Side-chain substitutions in a minibinder against a Sphingobacterium response regulator

The starting design is a helical minibinder of 63 residues, modelled with its third and fourth helices lying against a response regulator transcription factor from Sphingobacterium. All structures here are computed, and every verdict on binding is a prediction from a modelled interface, not a measurement.

Target sequence: MEKVNIAIISNVRKLRCAYRILFDQDAQSPARIVLEGPSIETFGGKIDSLGKIDFLFLDYRLVLNNTALFFSLLNDYFPRTPIFLIVDKQHFKEAQRCTNYIKAFLSTDLHPAQLFSSIRETAKCHSYF

Starting binder sequence: MISFRELLRLAKELFPEEEEEEYESDEDFQKLKNAFNKFKEKTNDPEKVKTALYALVMYLLSF

Predicted complex (target, then binder):
Amino acid sequence: MEKVNIAIISNVRKLRCAYRILFDQDAQSPARIVLEGPSIETFGGKIDSLGKIDFLFLDYRLVLNNTALFFSLLNDYFPRTPIFLIVDKQHFKEAQRCTNYIKAFLSTDLHPAQLFSSIRETAKCHSYF
Amino acid sequence: MISFRELLRLAKELFPEEEEEEYESDEDFQKLKNAFNKFKEKTNDPEKVKTALYALVMYLLSF
Repeated sequence: MEKVNIAIISNVRKLRCAYRILFDQDAQSPARIVLEGPSIETFGGKIDSLGKIDFLFLDYRLVLNNTALFFSLLNDYFPRTPIFLIVDKQHFKEAQRCTNYIKAFLSTDLHPAQLFSSIRETAKCHSYF
Repeated sequence: MISFRELLRLAKELFPEEEEEEYESDEDFQKLKNAFNKFKEKTNDPEKVKTALYALVMYLLSF
């Protein structure tokens, strides 16, 4: 299976670093990070120069205020792109308002092997005939 | 020579749990990546390398 291209949007440097080093350093990784930054505005001029983005990893902190407006804006930048919402266990209930806009929640407690499995399963649904 | 303990110490220095100001710099990521690569080169055990990577990632995902 070909690696999927992931964009990550999070205002937390630790989170972006975690996924970047994981996907860069594990040969079993089903994905690569091709775009990352602290906000949607970071990508305004760069999206046209990059290849297809298969999945979006999005920090829940960015969408809590004006949830519907943010996802509408996000759809303008990444139309029809499955969104995995990054959230810690303590804030999972708060993030539930996003359920209808996203493909799945991505817990920060999730072990890397389980993350890889989730990516592969989702890629099967989107890498169709 | 970089041990796993030194790698975690570096990760703590470059990506502290509490950050006062958001500062966008790829330099810290490259430093950590280079340190991990040196750790990989010195460690002759793929399972130990994988375990260390996952421990590093879980630290970085913690708040």

Residues below belong to the binder unless marked as the target's. Phe29, Leu32, Leu53, Val57, Leu60 and Leu61 cover a largely nonpolar helical face formed by target Cys17, Ala18, Ile21 and Leu22. Tyr54 and Met58 reach toward target Asp109, His111 and Pro112. Along one edge, acidic side chains pair with target Arg13, Arg16 and Arg20. Each variant is compared with the baseline, the best design up to that point.

1. Which label fits Glu24Gln/Asn37Asp/Leu61Ala: beneficial, detrimental or neutral? Result: Neutral, as predicted, so the baseline stays. In helix 4, Ala61 only grazes the surface where leucine rested on target Ala18 and Tyr19. Asp37 keeps the hydrogen bond to target Gln25, and loop position 24 has little contact either way. Ser62 gains a hydrogen bond to target Lys14, which may offset the lost packing.

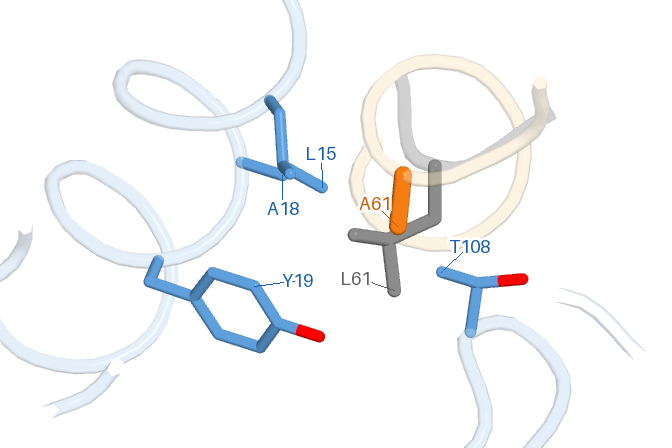
Leu61Ala beside target Leu15, Ala18, Tyr19 and Thr108, with the old side chain gray, the new one orange and the target's residues blue. Dashes in these pictures mark polar contacts in a single prediction; the text goes by what most predictions agree on, which may be fewer bonds.

2. Does Glu17Arg/Tyr54Phe compromise binding? Result: No, predicted binding is intact, and the baseline is unchanged. Removing the hydroxyl at position 54 costs a hydrogen bond to target Asp26, but the ring still lies on target Leu22, His111 and Pro112 and now meets target Phe116. The ring therefore seems to matter more than its hydroxyl. Position 17 just brushes target Lys14 with either charge.

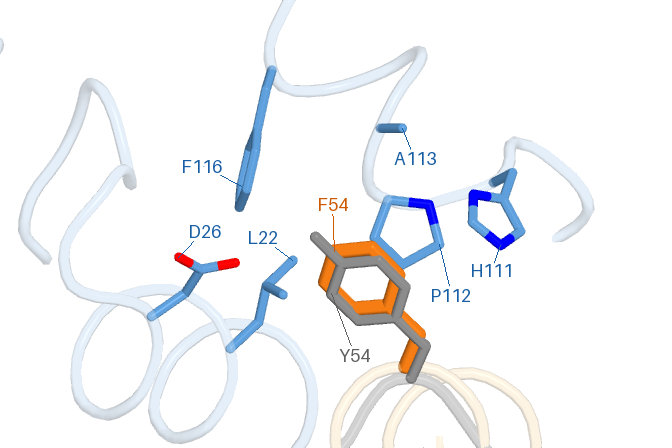
Tyr54Phe among target Leu22, Asp26, His111, Pro112 and Phe116.

3. What is your best estimate: does Leu32Ile/Leu61Arg strengthen, weaken or preserve binding? Result: It preserves it, by this estimate, and is not adopted. Ile32 loses leucine's contact with target Ile21. Arg61 lays its long chain against target Leu15, Tyr19 and Thr108 and hydrogen-bonds to the backbone of target Thr108 and Leu110. Gains and losses may simply cancel.

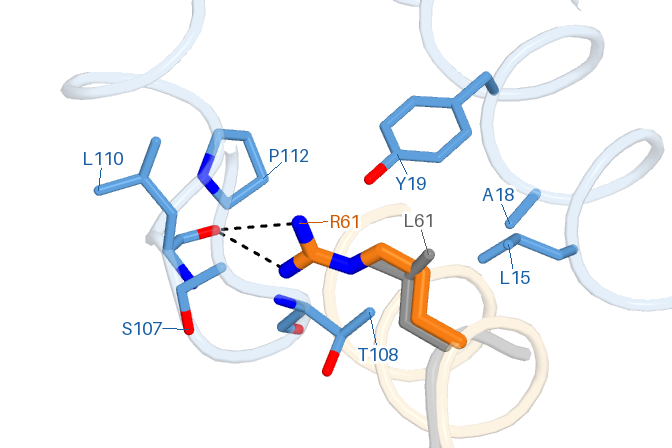
Leu61Arg with target Leu15, Tyr19, Thr108 and Leu110.

4. Would Asp26Ala/Phe29Met/Leu60Asn strengthen the binder's grip? Result: No, the predicted grip is far weaker, and the baseline stands. The model cannot place this variant reliably, so only the old contacts offer clues. Asp26 paired with target Arg20, Phe29 covered target Cys17, Arg20 and Ile21, and Leu60 covered target Cys17 and Ala18. Disturbing neighboring nonpolar contacts along with a salt bridge is plausibly too much, though no one substitution can be blamed.

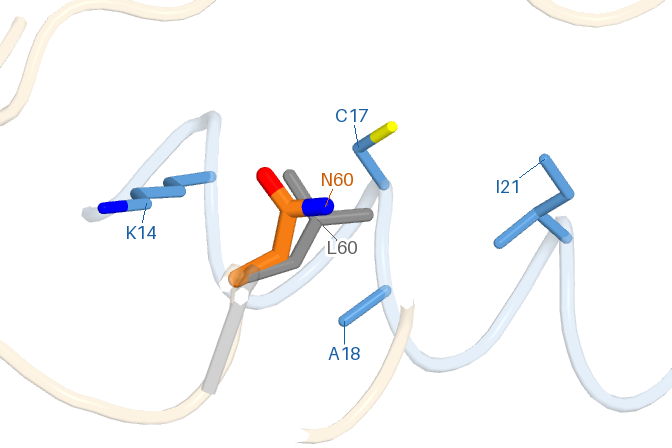
Leu60Asn near target Lys14, Cys17, Ala18 and Ile21.

5. Would Asn37Met disrupt binding? Result: No, modelled binding looks undisturbed, and the baseline keeps Asn37. Methionine cannot reproduce the hydrogen bond from helix 3 to target Gln25 and hardly reaches that residue. The bond appears dispensable, perhaps because Lys40 also bonds to the same glutamine.

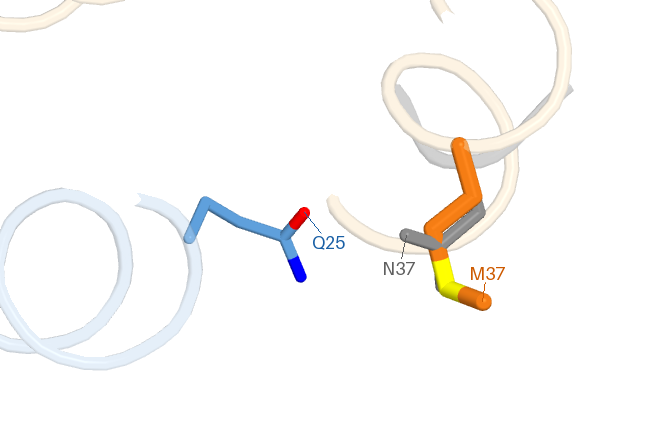
Asn37Met next to target Gln25.

6. Is Glu17Phe/Phe29Arg/Phe36Ile worth pursuing? Result: No, it is predicted to bind worse and is dropped. Arg29 finds a salt bridge to target Glu36, but gives up the aromatic packing and brings positive charge close to target Arg16 and Arg20. The bridge from Asp26 to target Arg20 also disappears. Ile36 shifts from target Gln25 to Ile21, while Phe17 remains peripheral. Position 29 is the likeliest cause, though it is not isolated here.

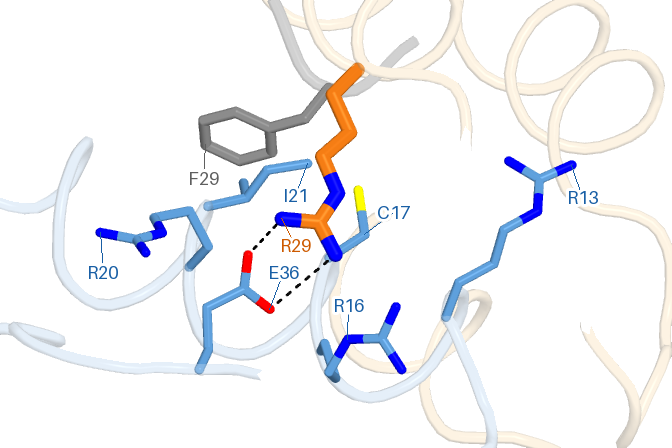
Phe29Arg amid target Arg16, Cys17, Arg20, Ile21 and Glu36.

7. Is Glu19Asp beneficial, detrimental or neutral? Result: Beneficial in the prediction, and Asp19 enters the baseline. Glutamate in helix 2 both leaned on target Arg13 and formed a salt bridge with it, whereas the shorter aspartate keeps only the bridge. A less flexible side chain may hold that pairing more cheaply, but the contacts alone do not explain the gain.

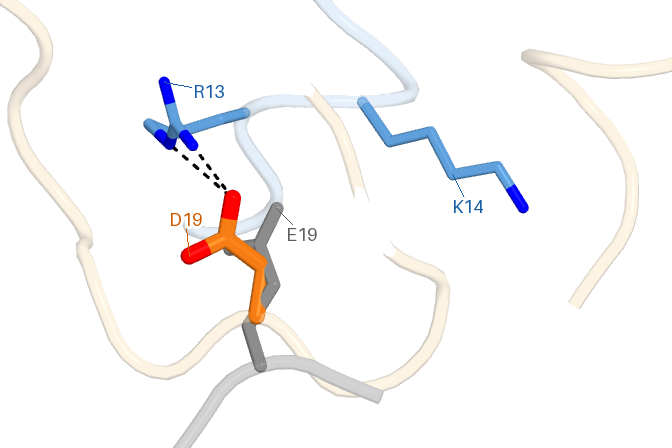
Glu19Asp beside target Arg13 and Lys14.

8. Does Phe29Glu/Leu60Val compromise binding? Result: Yes, predicted binding is severely compromised, and the variant is discarded. Glu29 pairs with target Arg20, but Asp26 loses its own bridge to that arginine. The new carboxylate also sits near target Asp24 and leaves target Ile21 without the ring's cover. The shorter Val60 no longer reaches target Cys17. An exchanged salt bridge seems poor compensation for thinner nonpolar packing.

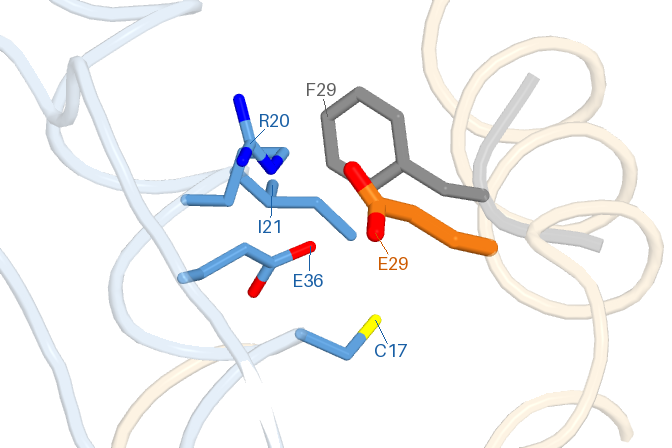
Phe29Glu facing target Cys17, Arg20, Ile21 and Glu36.

9. Would you expect Phe29Leu/Met58Tyr/Leu61Lys to strengthen, weaken or preserve binding? Result: It weakens it, by this estimate, so the baseline holds. Leu29 touches target Cys17 and Arg20 but misses Ile21, and Tyr58 loses most of methionine's contact with target Asp109. Lys61 bonds to the backbone of target Thr108 and Leu110, as arginine did in a neutral variant. Leu53 and Leu60 also lose contacts, suggesting a looser fit along the target helix.

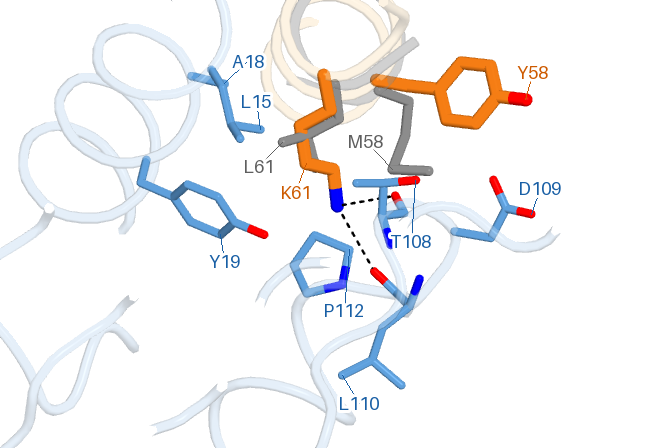
Leu61Lys and Met58Tyr with target Leu15, Tyr19, Thr108, Asp109 and Leu110.

10. Would Glu20Asp strengthen the grip on the target? Result: No, computed binding stays roughly where it was, as does the baseline. Neither side chain makes lasting contact with the target from this part of helix 2. Shortening an acid with no partner has little to act on.

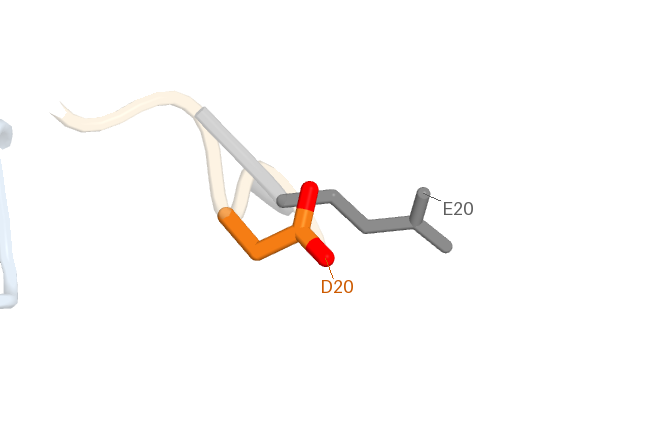
Glu20Asp, with no target residue near enough to be drawn.

11. Would Phe29Leu alone disrupt binding? Result: Yes, predicted binding is weaker, and Phe29 stays. Leucine contacts target Arg20 and Ile21, as phenylalanine does, and also target Cys17, so the range of partners does not explain the loss. The broad, flat ring probably fits this surface better than a branched chain. This substitution could also account for the decline in variant 9.

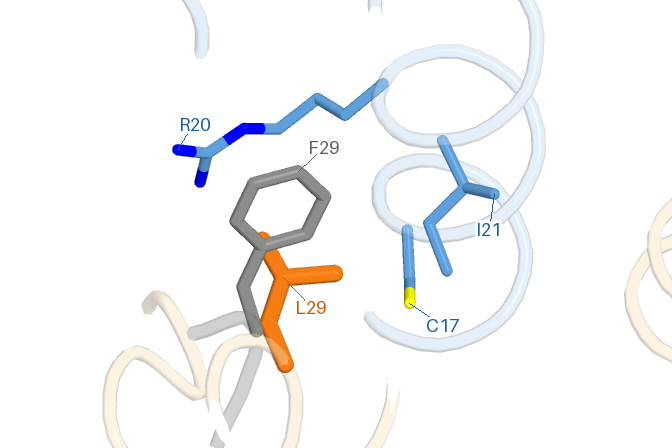
Phe29Leu against target Cys17, Arg20 and Ile21.

12. Is Phe15Glu worth pursuing? Result: No, it is expected to bind worse and is set aside. The loop phenylalanine lay across target Arg13, Lys14 and Cys17, while glutamate offers only a salt bridge to target Lys14. Tyr59, Leu60 and Ser62 lose nearby contacts too. In this baseline, the ring seems to support local packing that a charge pair cannot replace.

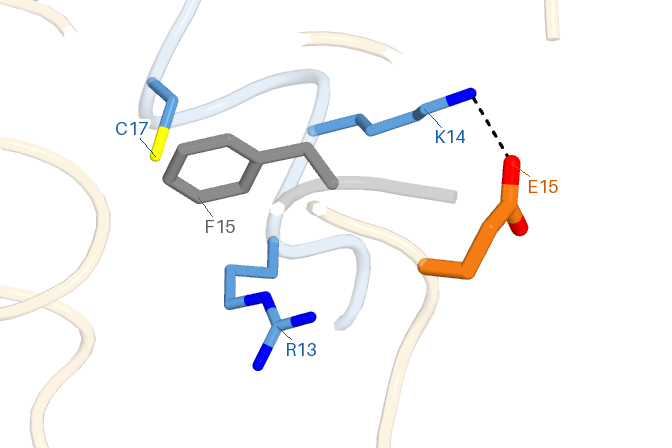
Phe15Glu near target Arg13, Lys14 and Cys17.

13. Which label fits Glu21Leu/Phe36Lys/Leu53Met: beneficial, detrimental or neutral? Result: Strongly detrimental in the model, leaving the baseline in place. Leu53 spanned target Ile21, Gln25 and Asp26, but methionine retains only target Gln25. Lys36 trades the ring's contact with that glutamine for target Ile21 and a salt bridge to target Asp24, and Lys40 loses its hydrogen bond. Leu21 moves from target Arg13 to Asn11 and Val12. Poorer packing around target Gln25 may be responsible, but the effects cannot be separated.

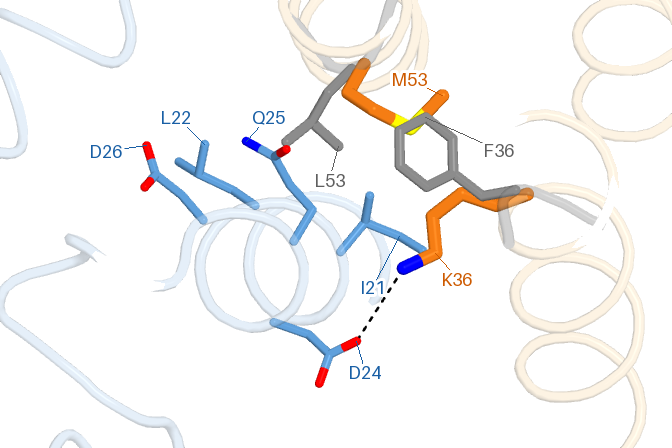
Leu53Met and Phe36Lys around target Ile21, Asp24, Gln25 and Asp26.

14. Does Glu21Leu/Glu24Arg/Leu61Phe compromise binding? Result: Yes, binding is predicted to suffer, and the baseline is retained. Glu24 forms a salt bridge with target Arg20 in this baseline, and arginine replaces that attraction with a like charge near target Arg13. Leu21 again leaves target Arg13 for Asn11. Phe61 keeps leucine's partners and adds target Leu15, so the loss of loop acids is the more likely explanation.

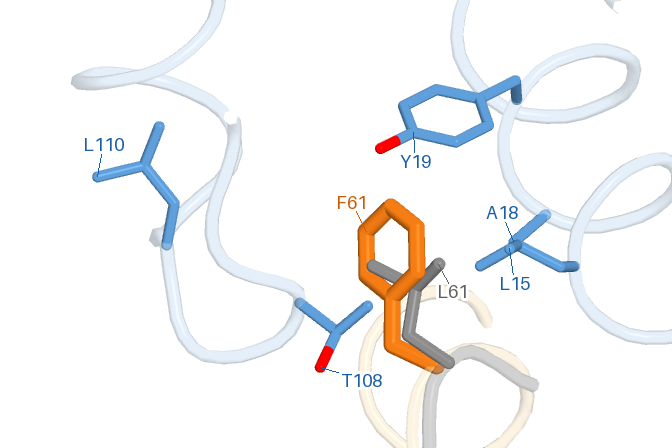
Leu61Phe with target Leu15, Ala18, Tyr19 and Thr108.

15. By your best estimate, does Glu17Lys/Asp19Leu/Ser62Asn strengthen, weaken or preserve binding? Result: It strengthens it, by this estimate, and all three substitutions join the baseline. Positions 17 and 19 give up salt bridges to target Lys14 and Arg13. Asn62 exchanges a backbone hydrogen bond to target Lys14 for packing and hydrogen bonds with target Thr108, including its backbone. Met1 now meets target His111, and Phe4 meets target Asp109. Phe15 withdraws from target Arg13 and Lys14, while the backbone of Tyr23 bonds to that arginine. The gain may come from this broader reseating, and no single substitution can claim it.

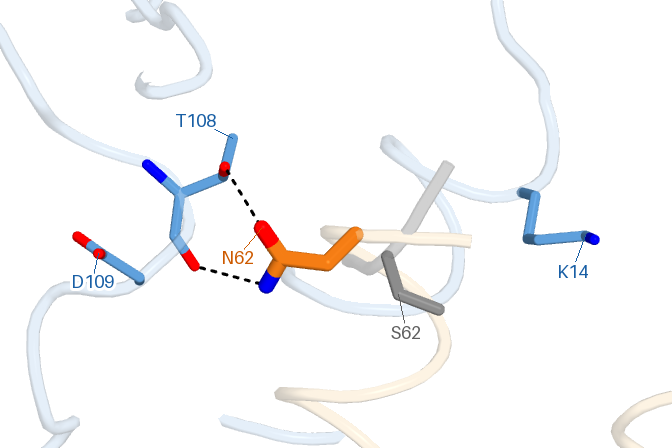
Ser62Asn beside target Lys14, Thr108 and Asp109.

16. Would Asp26Ile/Phe29Tyr/Phe36His strengthen the grip? Result: No, the modelled grip weakens, and the baseline remains. Ile26 forfeits the salt bridge that aspartate now makes with target Arg13. Tyr29 gains a hydrogen bond to target Asp24 but leaves target Cys17, and His36 swaps packing on target Ile21 and Gln25 for a hydrogen bond to the latter. Tyr23 also loses its hold on target Arg13 and Cys17. The new polar bonds apparently do not repay these losses.

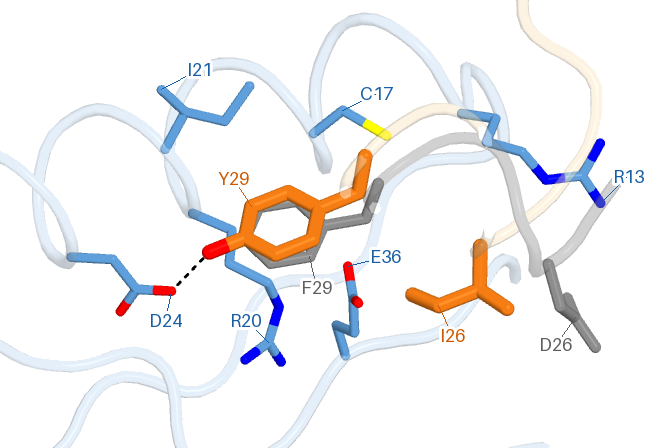
Phe29Tyr and Asp26Ile with target Arg13, Cys17, Arg20, Ile21 and Asp24.

17. Would Leu19Ile/Asp26Glu disrupt binding? Result: No, it enhances predicted binding, and both substitutions are kept. The longer Glu26 pairs with target Arg20 instead of Arg13, despite lying near target Glu36. The backbone of Glu24 gains a hydrogen bond to target Arg13, while Lys33 loses its bridge to target Asp24. Position 19 only skims target Lys14 either way, which points to Glu26 without proving it responsible.

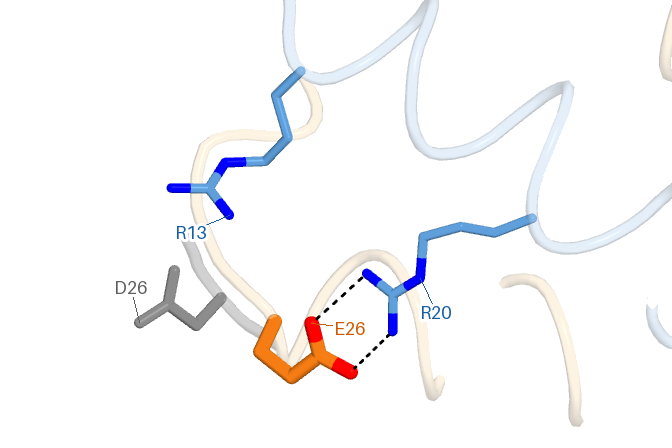
Asp26Glu with target Arg13 and Arg20.

Variant 17 is the best design overall, carrying Glu17Lys/Glu19Ile/Asp26Glu/Ser62Asn relative to the start. Its predicted binding is far better than the starting design's, and its interface is modelled with confidence.

Final binder sequence: MISFRELLRLAKELFPKEIEEEYESEEDFQKLKNAFNKFKEKTNDPEKVKTALYALVMYLLNF

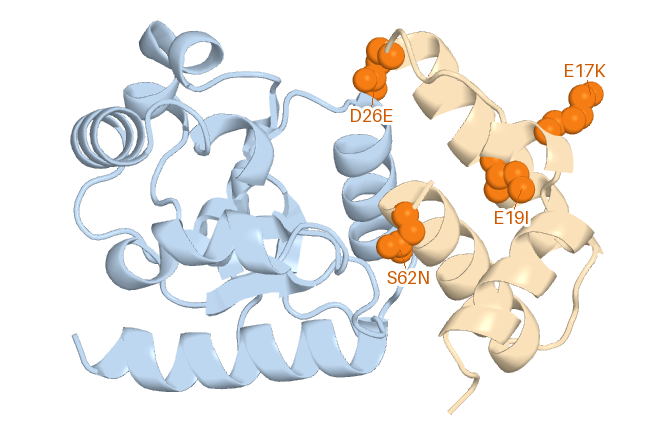
The final complex, with the target pale blue, the binder pale orange and side chains that differ from the start as orange spheres.

Against this target, the predictions favor a well-packed nonpolar center. Phenylalanine at position 29, over target Cys17, Arg20 and Ile21, has the clearest support, since even leucine alone does worse. Phe36, Leu53 and Leu60 also seem worth keeping, although they are changed only in combinations. Val57, never varied, covers target Ala18 and Leu22, and position 54 accepts tyrosine or phenylalanine against target His111 and Pro112. Positions 37 and 61 appear more forgiving.

At the edges, the predictions favor an acid at position 26, glutamate in the best design, to meet target Arg20. They also favor the arrangement in which Asn62 bonds to target Thr108 and the loop backbone at Tyr23 and Glu24 holds target Arg13. They disfavor positive charge facing the target's arginines, and replacing packed residues such as Phe15 or Phe29 with charged ones, even when a new salt bridge forms.